Mutating a minibinder against a lipocalin-like protein

The target is a lipocalin-like domain-containing protein from a Marinimicrobia bacterium.

Target sequence: MRVVNGNWLMVACMLIFWNCVGPEDPIDGLLDDLPAVVNTVDAFTFNLKGNNYSFEEEYTLSMKPDSNSVLTTSLIVTNWSGNDTSRIFMMNSGDTTYSWFQITGNLTYSSIDSLTADAKYYPTKLLFEGIGFSGIMQFSLFKK

Starting binder: GISPKKLEKIYQQMYQIMYNQYQILKIIKDNKDDDDDDDDVEELFQILQDLMQKAVQYYIKQL

Predicted structure:
Amino acid sequence: MRVVNGNWLMVACMLIFWNCVGPEDPIDGLLDDLPAVVNTVDAFTFNLKGNNYSFEEEYTLSMKPDSNSVLTTSLIVTNWSGNDTSRIFMMNSGDTTYSWFQITGNLTYSSIDSLTADAKYYPTKLLFEGIGFSGIMQFSLFKK
Amino acid sequence: GISPKKLEKIYQQMYQIMYNQYQILKIIKDNKDDDDDDDDVEELFQILQDLMQKAVQYYIKQL
């Protein structure tokens, strides 16, 4: 099994890049509670470092998926130290939640979903609900 | 041009993304030494690479 050359080279390059140009540890609080969002026709990402952060943020997605689209969803939470549940709601054009995440600790989730003609499963909005969120959160949704 | 406030916000947002990516890569590196399931790790690396590419494209357009 040779999974090594492309992926490990990319990981090594990213690690070298981070070490040469990479982010310093932030000054206390510098990155706290300041979500970074990317919202394009083919990608949505939400990155947060929370320090007991309670928030509610709704995003209308710029992507317009159809029955031929393939969606890649990921949620990664690390450095969790919260005490309450935070949630992410995926909603369709009827403002109906058809999928959601409960964040109660560190987690790694990913899925690849081929859409069908059933449009109730087409993401249109995301609602991020933080309740005393502490940790590192990265959510991404890519459309092919 | 771009205002100093908007430029500072873009830097803060990129810093947040890079910091999150670095923290996640550290977790993947530590767990890789303990596990031999390459398929799950490869999927995570693809997601991280895609995210960084999209973030760079997105924020460069705002400069």

All structures and binding effects here are computed rather than measured, and may be mistaken.

1. Q: What does Y19->D/I24->H/M52->F do to the starting binder, our first parent? A: Computed binding drops sharply. In the parent, Y19 lies against target P26, L31, K49 and I136, I24 against target I76 and Q138, and M52 against target W18. The variant cannot be placed reliably. Polar replacements at 19 and 24 may sacrifice nonpolar packing, but the three effects cannot be separated.

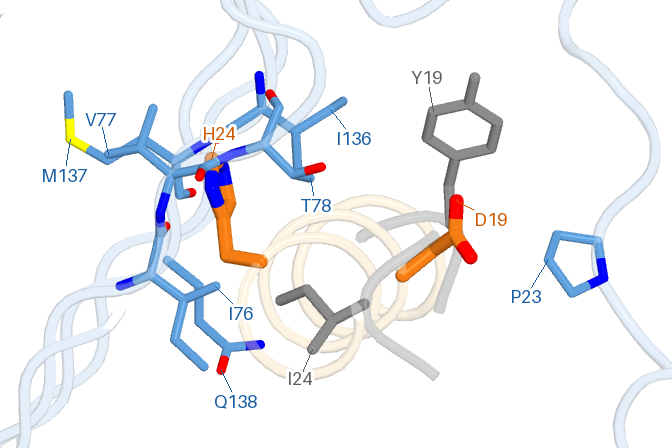
Y19->D/I24->H overlaid on the parent's pose near target P23, I76 and I136, with old side chains gray, new ones orange and target residues blue. These views use one predicted model apiece and draw its polar contacts as dashes; some don't hold up in repeat predictions, and the text doesn't count them.

2. Q: How does L25->Y/E43->A/Y59->V fare? A: It is predicted to weaken binding greatly, leaving no dependable binding arrangement. The parent's L25 touches target W18, while E43 has no lasting partner. Its Y59 rests on target V38 and hydrogen-bonds to the V37 backbone. Valine lacks tyrosine's hydroxyl and reach, making it one possible culprit.

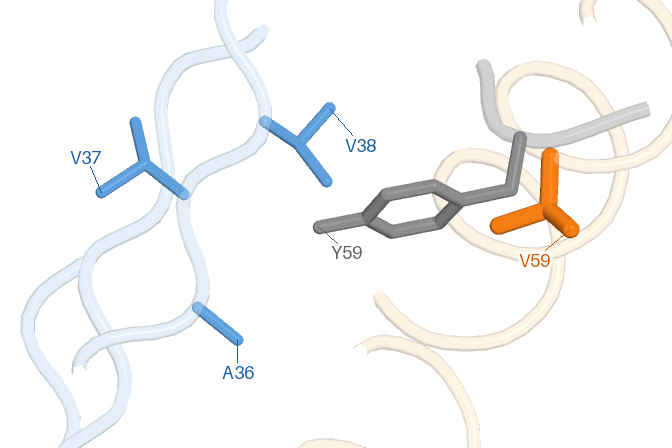
Y59->V beside target A36, V37 and V38.

3. Q: What follows from Q16->F/E42->G/I47->S? A: The modelled interaction gets much weaker, and its geometry becomes uncertain. Binder Q16 normally sits among target L31, A36, N47 and L48, where a phenyl ring might not fit. Binder I47 touches target S74. E42 makes no regular contact, though glycine could loosen the binder's second helix. Any of these might contribute.

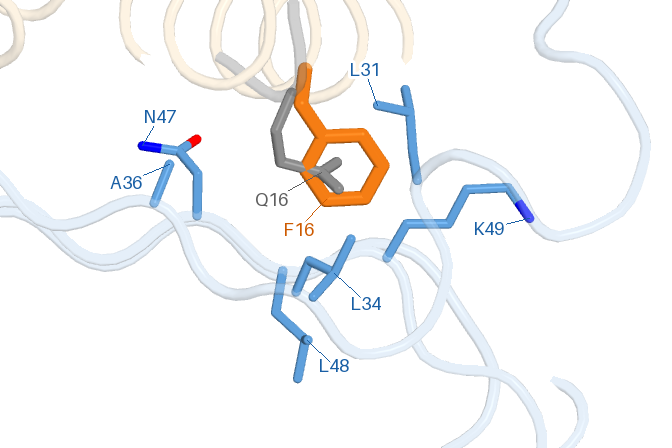
Q16->F overlaid on the parent's pose among target L31, A36, N47 and L48.

4. Q: What about I17->K, in the first helix? A: Computed binding falls steeply. The parent's isoleucine rests against A36 and N47 on the target's strands. The lysine variant has no trustworthy placement, which suggests that a long, charged side chain suits this spot poorly.

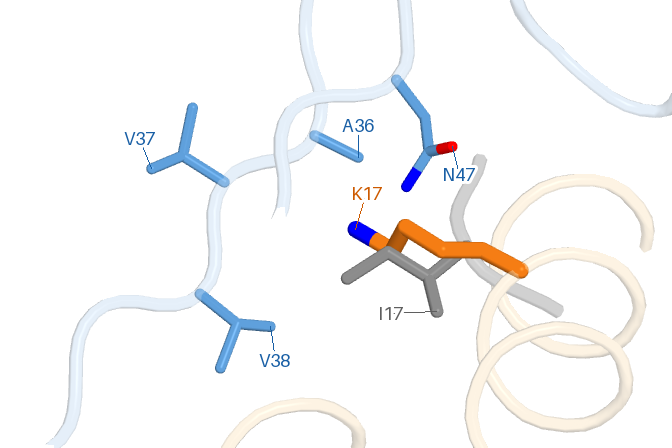
I17->K near target A36, V38 and N47.

5. Q: What does F45->V do in the second helix? A: It is predicted to weaken binding severely, with no clear docking position. Binder F45 has no persistent target contact, so the contacts do not explain this. Its ring may support the binder's own fold.

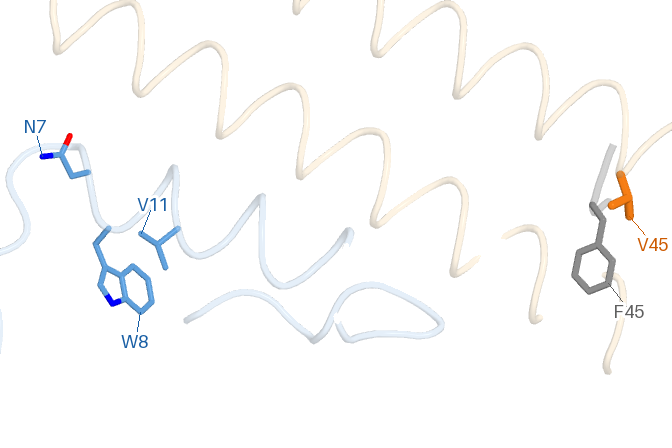
F45->V with target N7, W8 and V11.

6. Q: How does the first helix take M18->K? A: The modelled interaction becomes far weaker, and the binder's position is unresolved. Its M18 only grazes target F17 and P23, so lost contact seems an insufficient explanation. Putting a charge in nonpolar surroundings may be the cost.

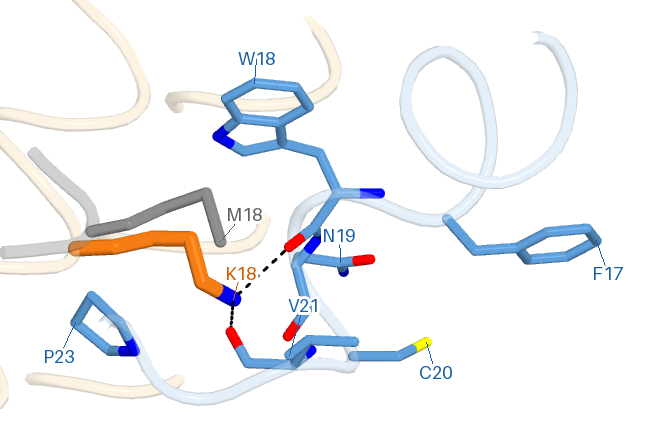
M18->K near target F17, W18 and P23.

7. Q: What happens with Q16->N? A: Computed binding goes down a long way, and no convincing complex forms. Asparagine keeps the amide but is one carbon shorter. Binder Q16 probably needs its full length to fit among target L31, A36, N47 and L48.

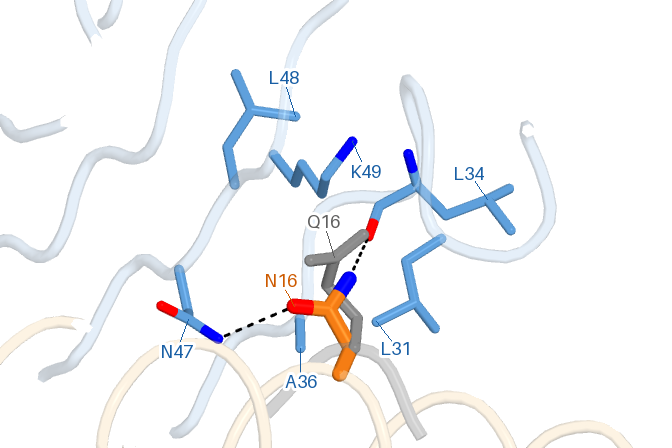
Q16->N among target L31, A36, N47 and L48.

8. Q: And Q16->E/K32->Y/D50->N? A: This is predicted to weaken binding greatly, with the arrangement left in doubt. Glutamate matches the length of binder Q16 but brings a charge beside target L31 and L48. The parent's D50 touches target F142, and K32, in the binder's loop, has no stable contact. A need for glutamine at 16 fits all three replacements, though only round 7 isolates that position.

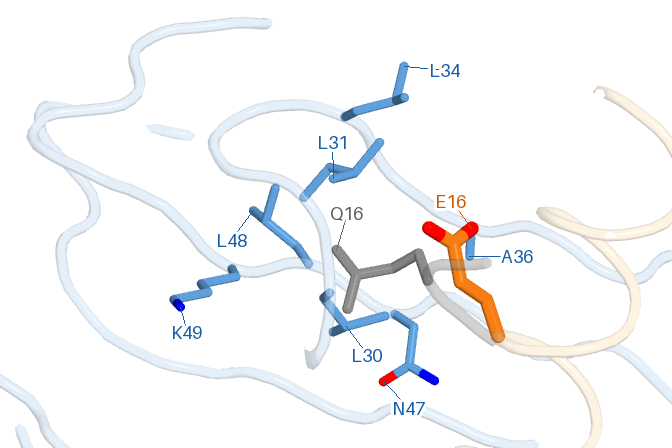
Q16->E near target L31, N47 and K49.

9. Q: What does Y19->Q do? A: The modelled interaction gets much weaker, with no reliable placement. Glutamine cannot supply the broad ring that binder Y19 lays against target P26, L31, K49 and I136. As with aspartate in round 1, a smaller polar residue seems a poor match for this largely nonpolar patch.

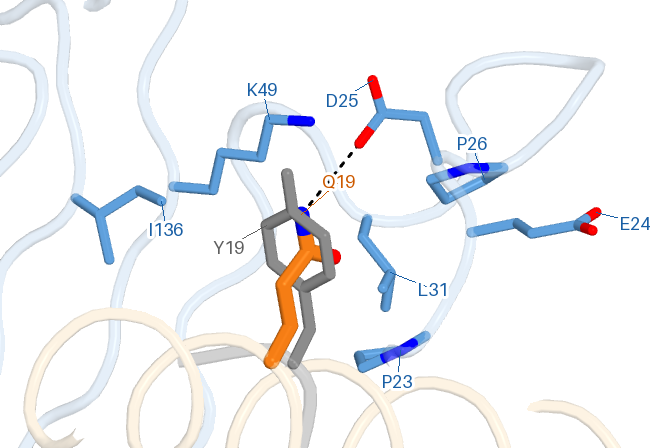
Y19->Q near target P26, L31, K49 and I136.

10. Q: How does L25->R, in the first helix, fare? A: Computed binding goes up, and this variant becomes the parent. Leucine's contact with target W18 disappears and arginine finds no regular partner, while binder Y19 gains a contact with target E24. The benefit may be indirect, perhaps a shift in how the helix sits, but the contacts leave it largely unexplained.

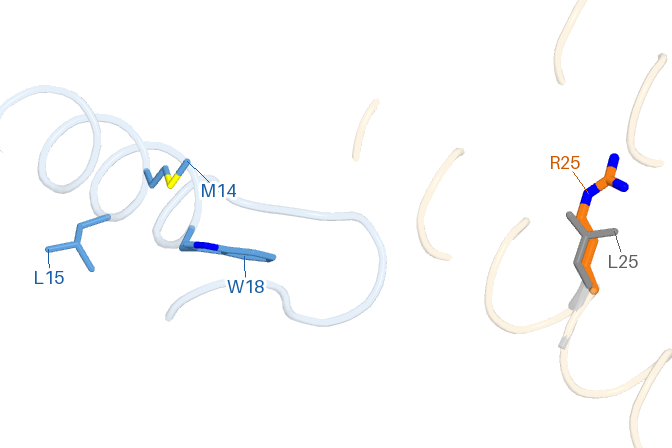
L25->R near target M14, L15 and W18.

11. Q: What comes of I27->N? A: It is predicted to weaken binding sharply against the new parent, and the binder no longer docks convincingly. Its I27 only brushes target T78 and N79, which hardly accounts for the drop. Asparagine, a poor helix former, may unsettle the first helix.

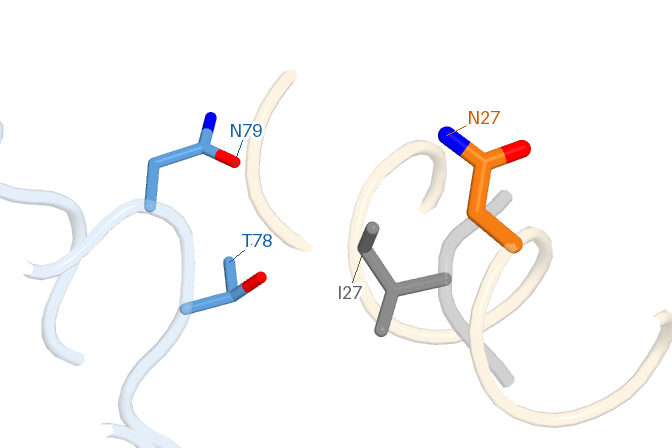
I27->N overlaid on the parent's pose beside target T78 and N79.

12. Q: What does L51->S do in the second helix? A: The modelled interaction gets stronger, so S51 joins R25 in the parent. Leucine lay against target T45 and Q138; serine hydrogen-bonds to Q138 and touches F142. A small hydroxyl group may suit this partly polar strand surface better. Elsewhere, binder M14 meets target M14, binder M52 meets target W18, and binder Y15 bonds to the target's E24 backbone. Binder Y19 and I24 lose contact with target E24 and Q138, respectively.

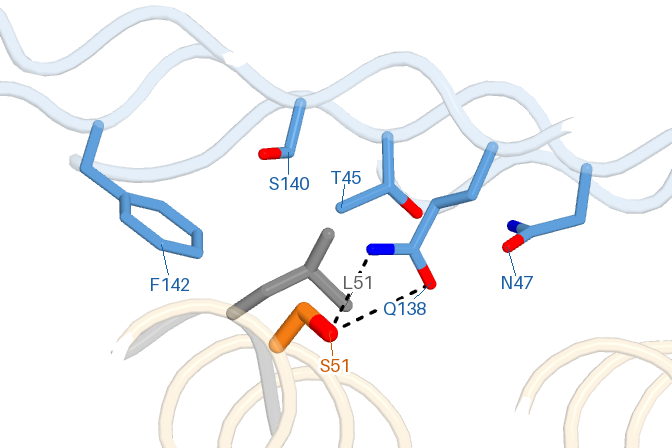
L51->S near target T45, Q138 and F142.

13. Q: What is the effect of N20->G? A: Computed binding goes down, and the parent stays. Binder N20 hydrogen-bonds to the backbone of target L48 and M137 and leans on I136. Glycine has no side chain for those bonds and only skims I136. Binder M14 and I27 also lose contacts. New bonds from binder Q16 to the target backbone at L31 and L34 apparently do not compensate.

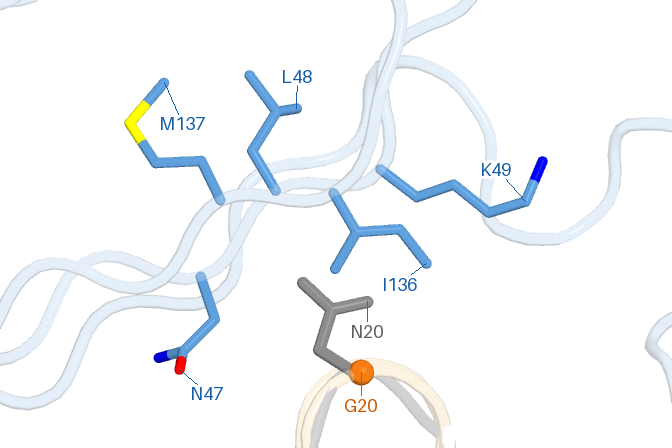
N20->G near target L48, I136 and M137.

14. Q: What about N20->G/Q21->N/I60->G? A: It is predicted to weaken binding, so none of these mutations is kept. Binder position 20 again loses its backbone partners, now just grazing target L30. N21 keeps the hydrogen bond to target Q138 but leaves W18, and G60 gives up isoleucine's contact with target V11. Binder Q12 and Q13 gain contacts as Y15 and Q16 lose some. Given round 13, G20 is a likely contributor.

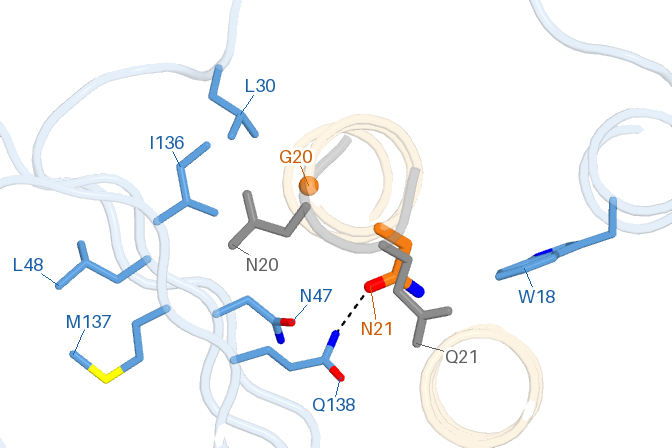
N20->G/Q21->N near target W18, L48, M137 and Q138.

15. Q: How does I17->E/I24->M/E43->Q fare? A: The modelled interaction gets far weaker, with no credible docked arrangement. In the parent, I17 touches target A36 and N47, I24 touches target I76, and E43 lightly meets target S110 and I112. A charge at 17 echoes round 4, but the other mutations may share responsibility.

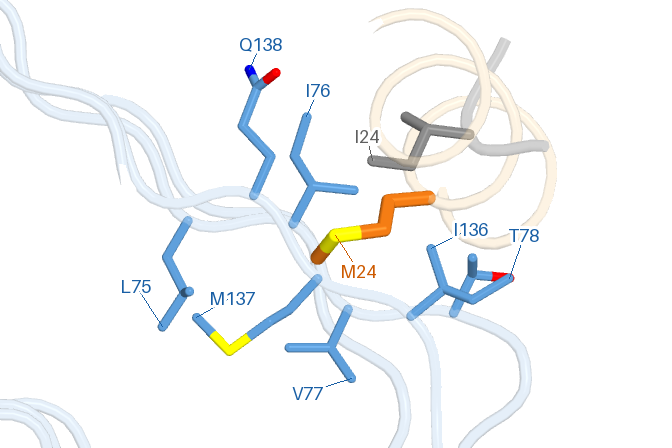
I24->M overlaid on the parent's pose near target I76, T78 and I136.

16. Q: What does I17->T/Q21->N/Q57->E do? A: Computed binding goes up, and all three mutations are kept. Binder T17, branched and uncharged like isoleucine but smaller, touches target A36 and N47 only lightly. Binder Q16 and N20 now lie against N47, with N20 also hydrogen-bonding to it, perhaps using the freed space. N21 retains the bond to target Q138 while leaving W18, and position 57 remains without a lasting contact. Binder S51 loses target Q138 and F142, and binder M14 loses target M14. No single mutation can take the credit.

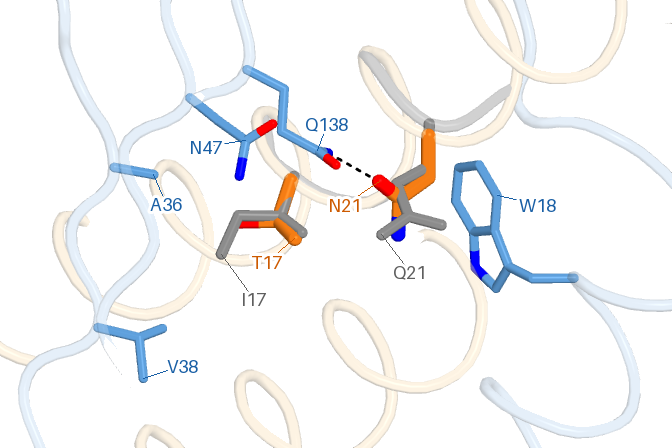
I17->T/Q21->N near target A36, N47 and Q138.

The best design carries I17->T/Q21->N/L25->R/L51->S/Q57->E. It is predicted to bind far more strongly than the starting binder, with a confidently modelled interface.

Final binder: GISPKKLEKIYQQMYQTMYNNYQIRKIIKDNKDDDDDDDDVEELFQILQDSMQKAVEYYIKQL

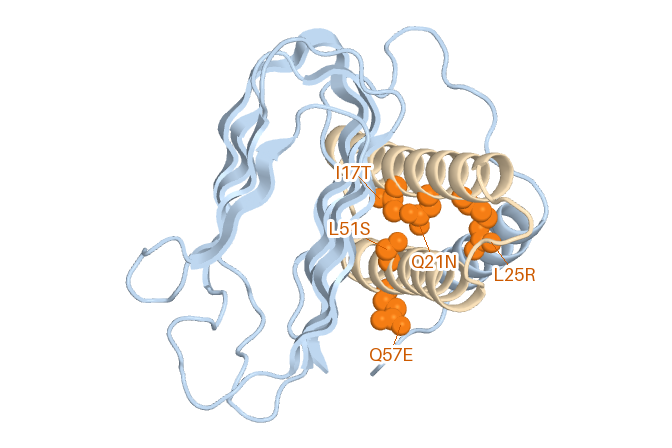
The final complex, with the target pale blue, the binder pale orange and side chains that differ from the start as orange spheres.

What does this target want? The predictions favor a first helix that combines aromatic packing with well-placed amides. Binder Y15 and Y19 cover the target's loop around P23, P26 and L31. A full-length, neutral Q16 fits against target L31, A36 and N47. Binder N20 hydrogen-bonds to target N47 and the L48 and M137 backbone, while an amide at 21 bonds to target Q138. Nonpolar M18, I24 and I27 meet target W18, I76 and T78, respectively.

On the second helix, binder K54 forms a salt bridge with target D42, and Y58 and Y59 cover target V38, though none is tested alone. The predictions prefer arginine at binder position 25 and serine at 51 to leucine, even though neither is among the final design's main contacts. Position 17 appears to suit an uncharged, branched residue.

The predictions argue against charge at binder positions 17 and 18, shortening Q16, putting smaller polar residues at 19, replacing N20 with glycine and putting asparagine at 27. They also favor keeping F45, which matters despite having no lasting contact with the target.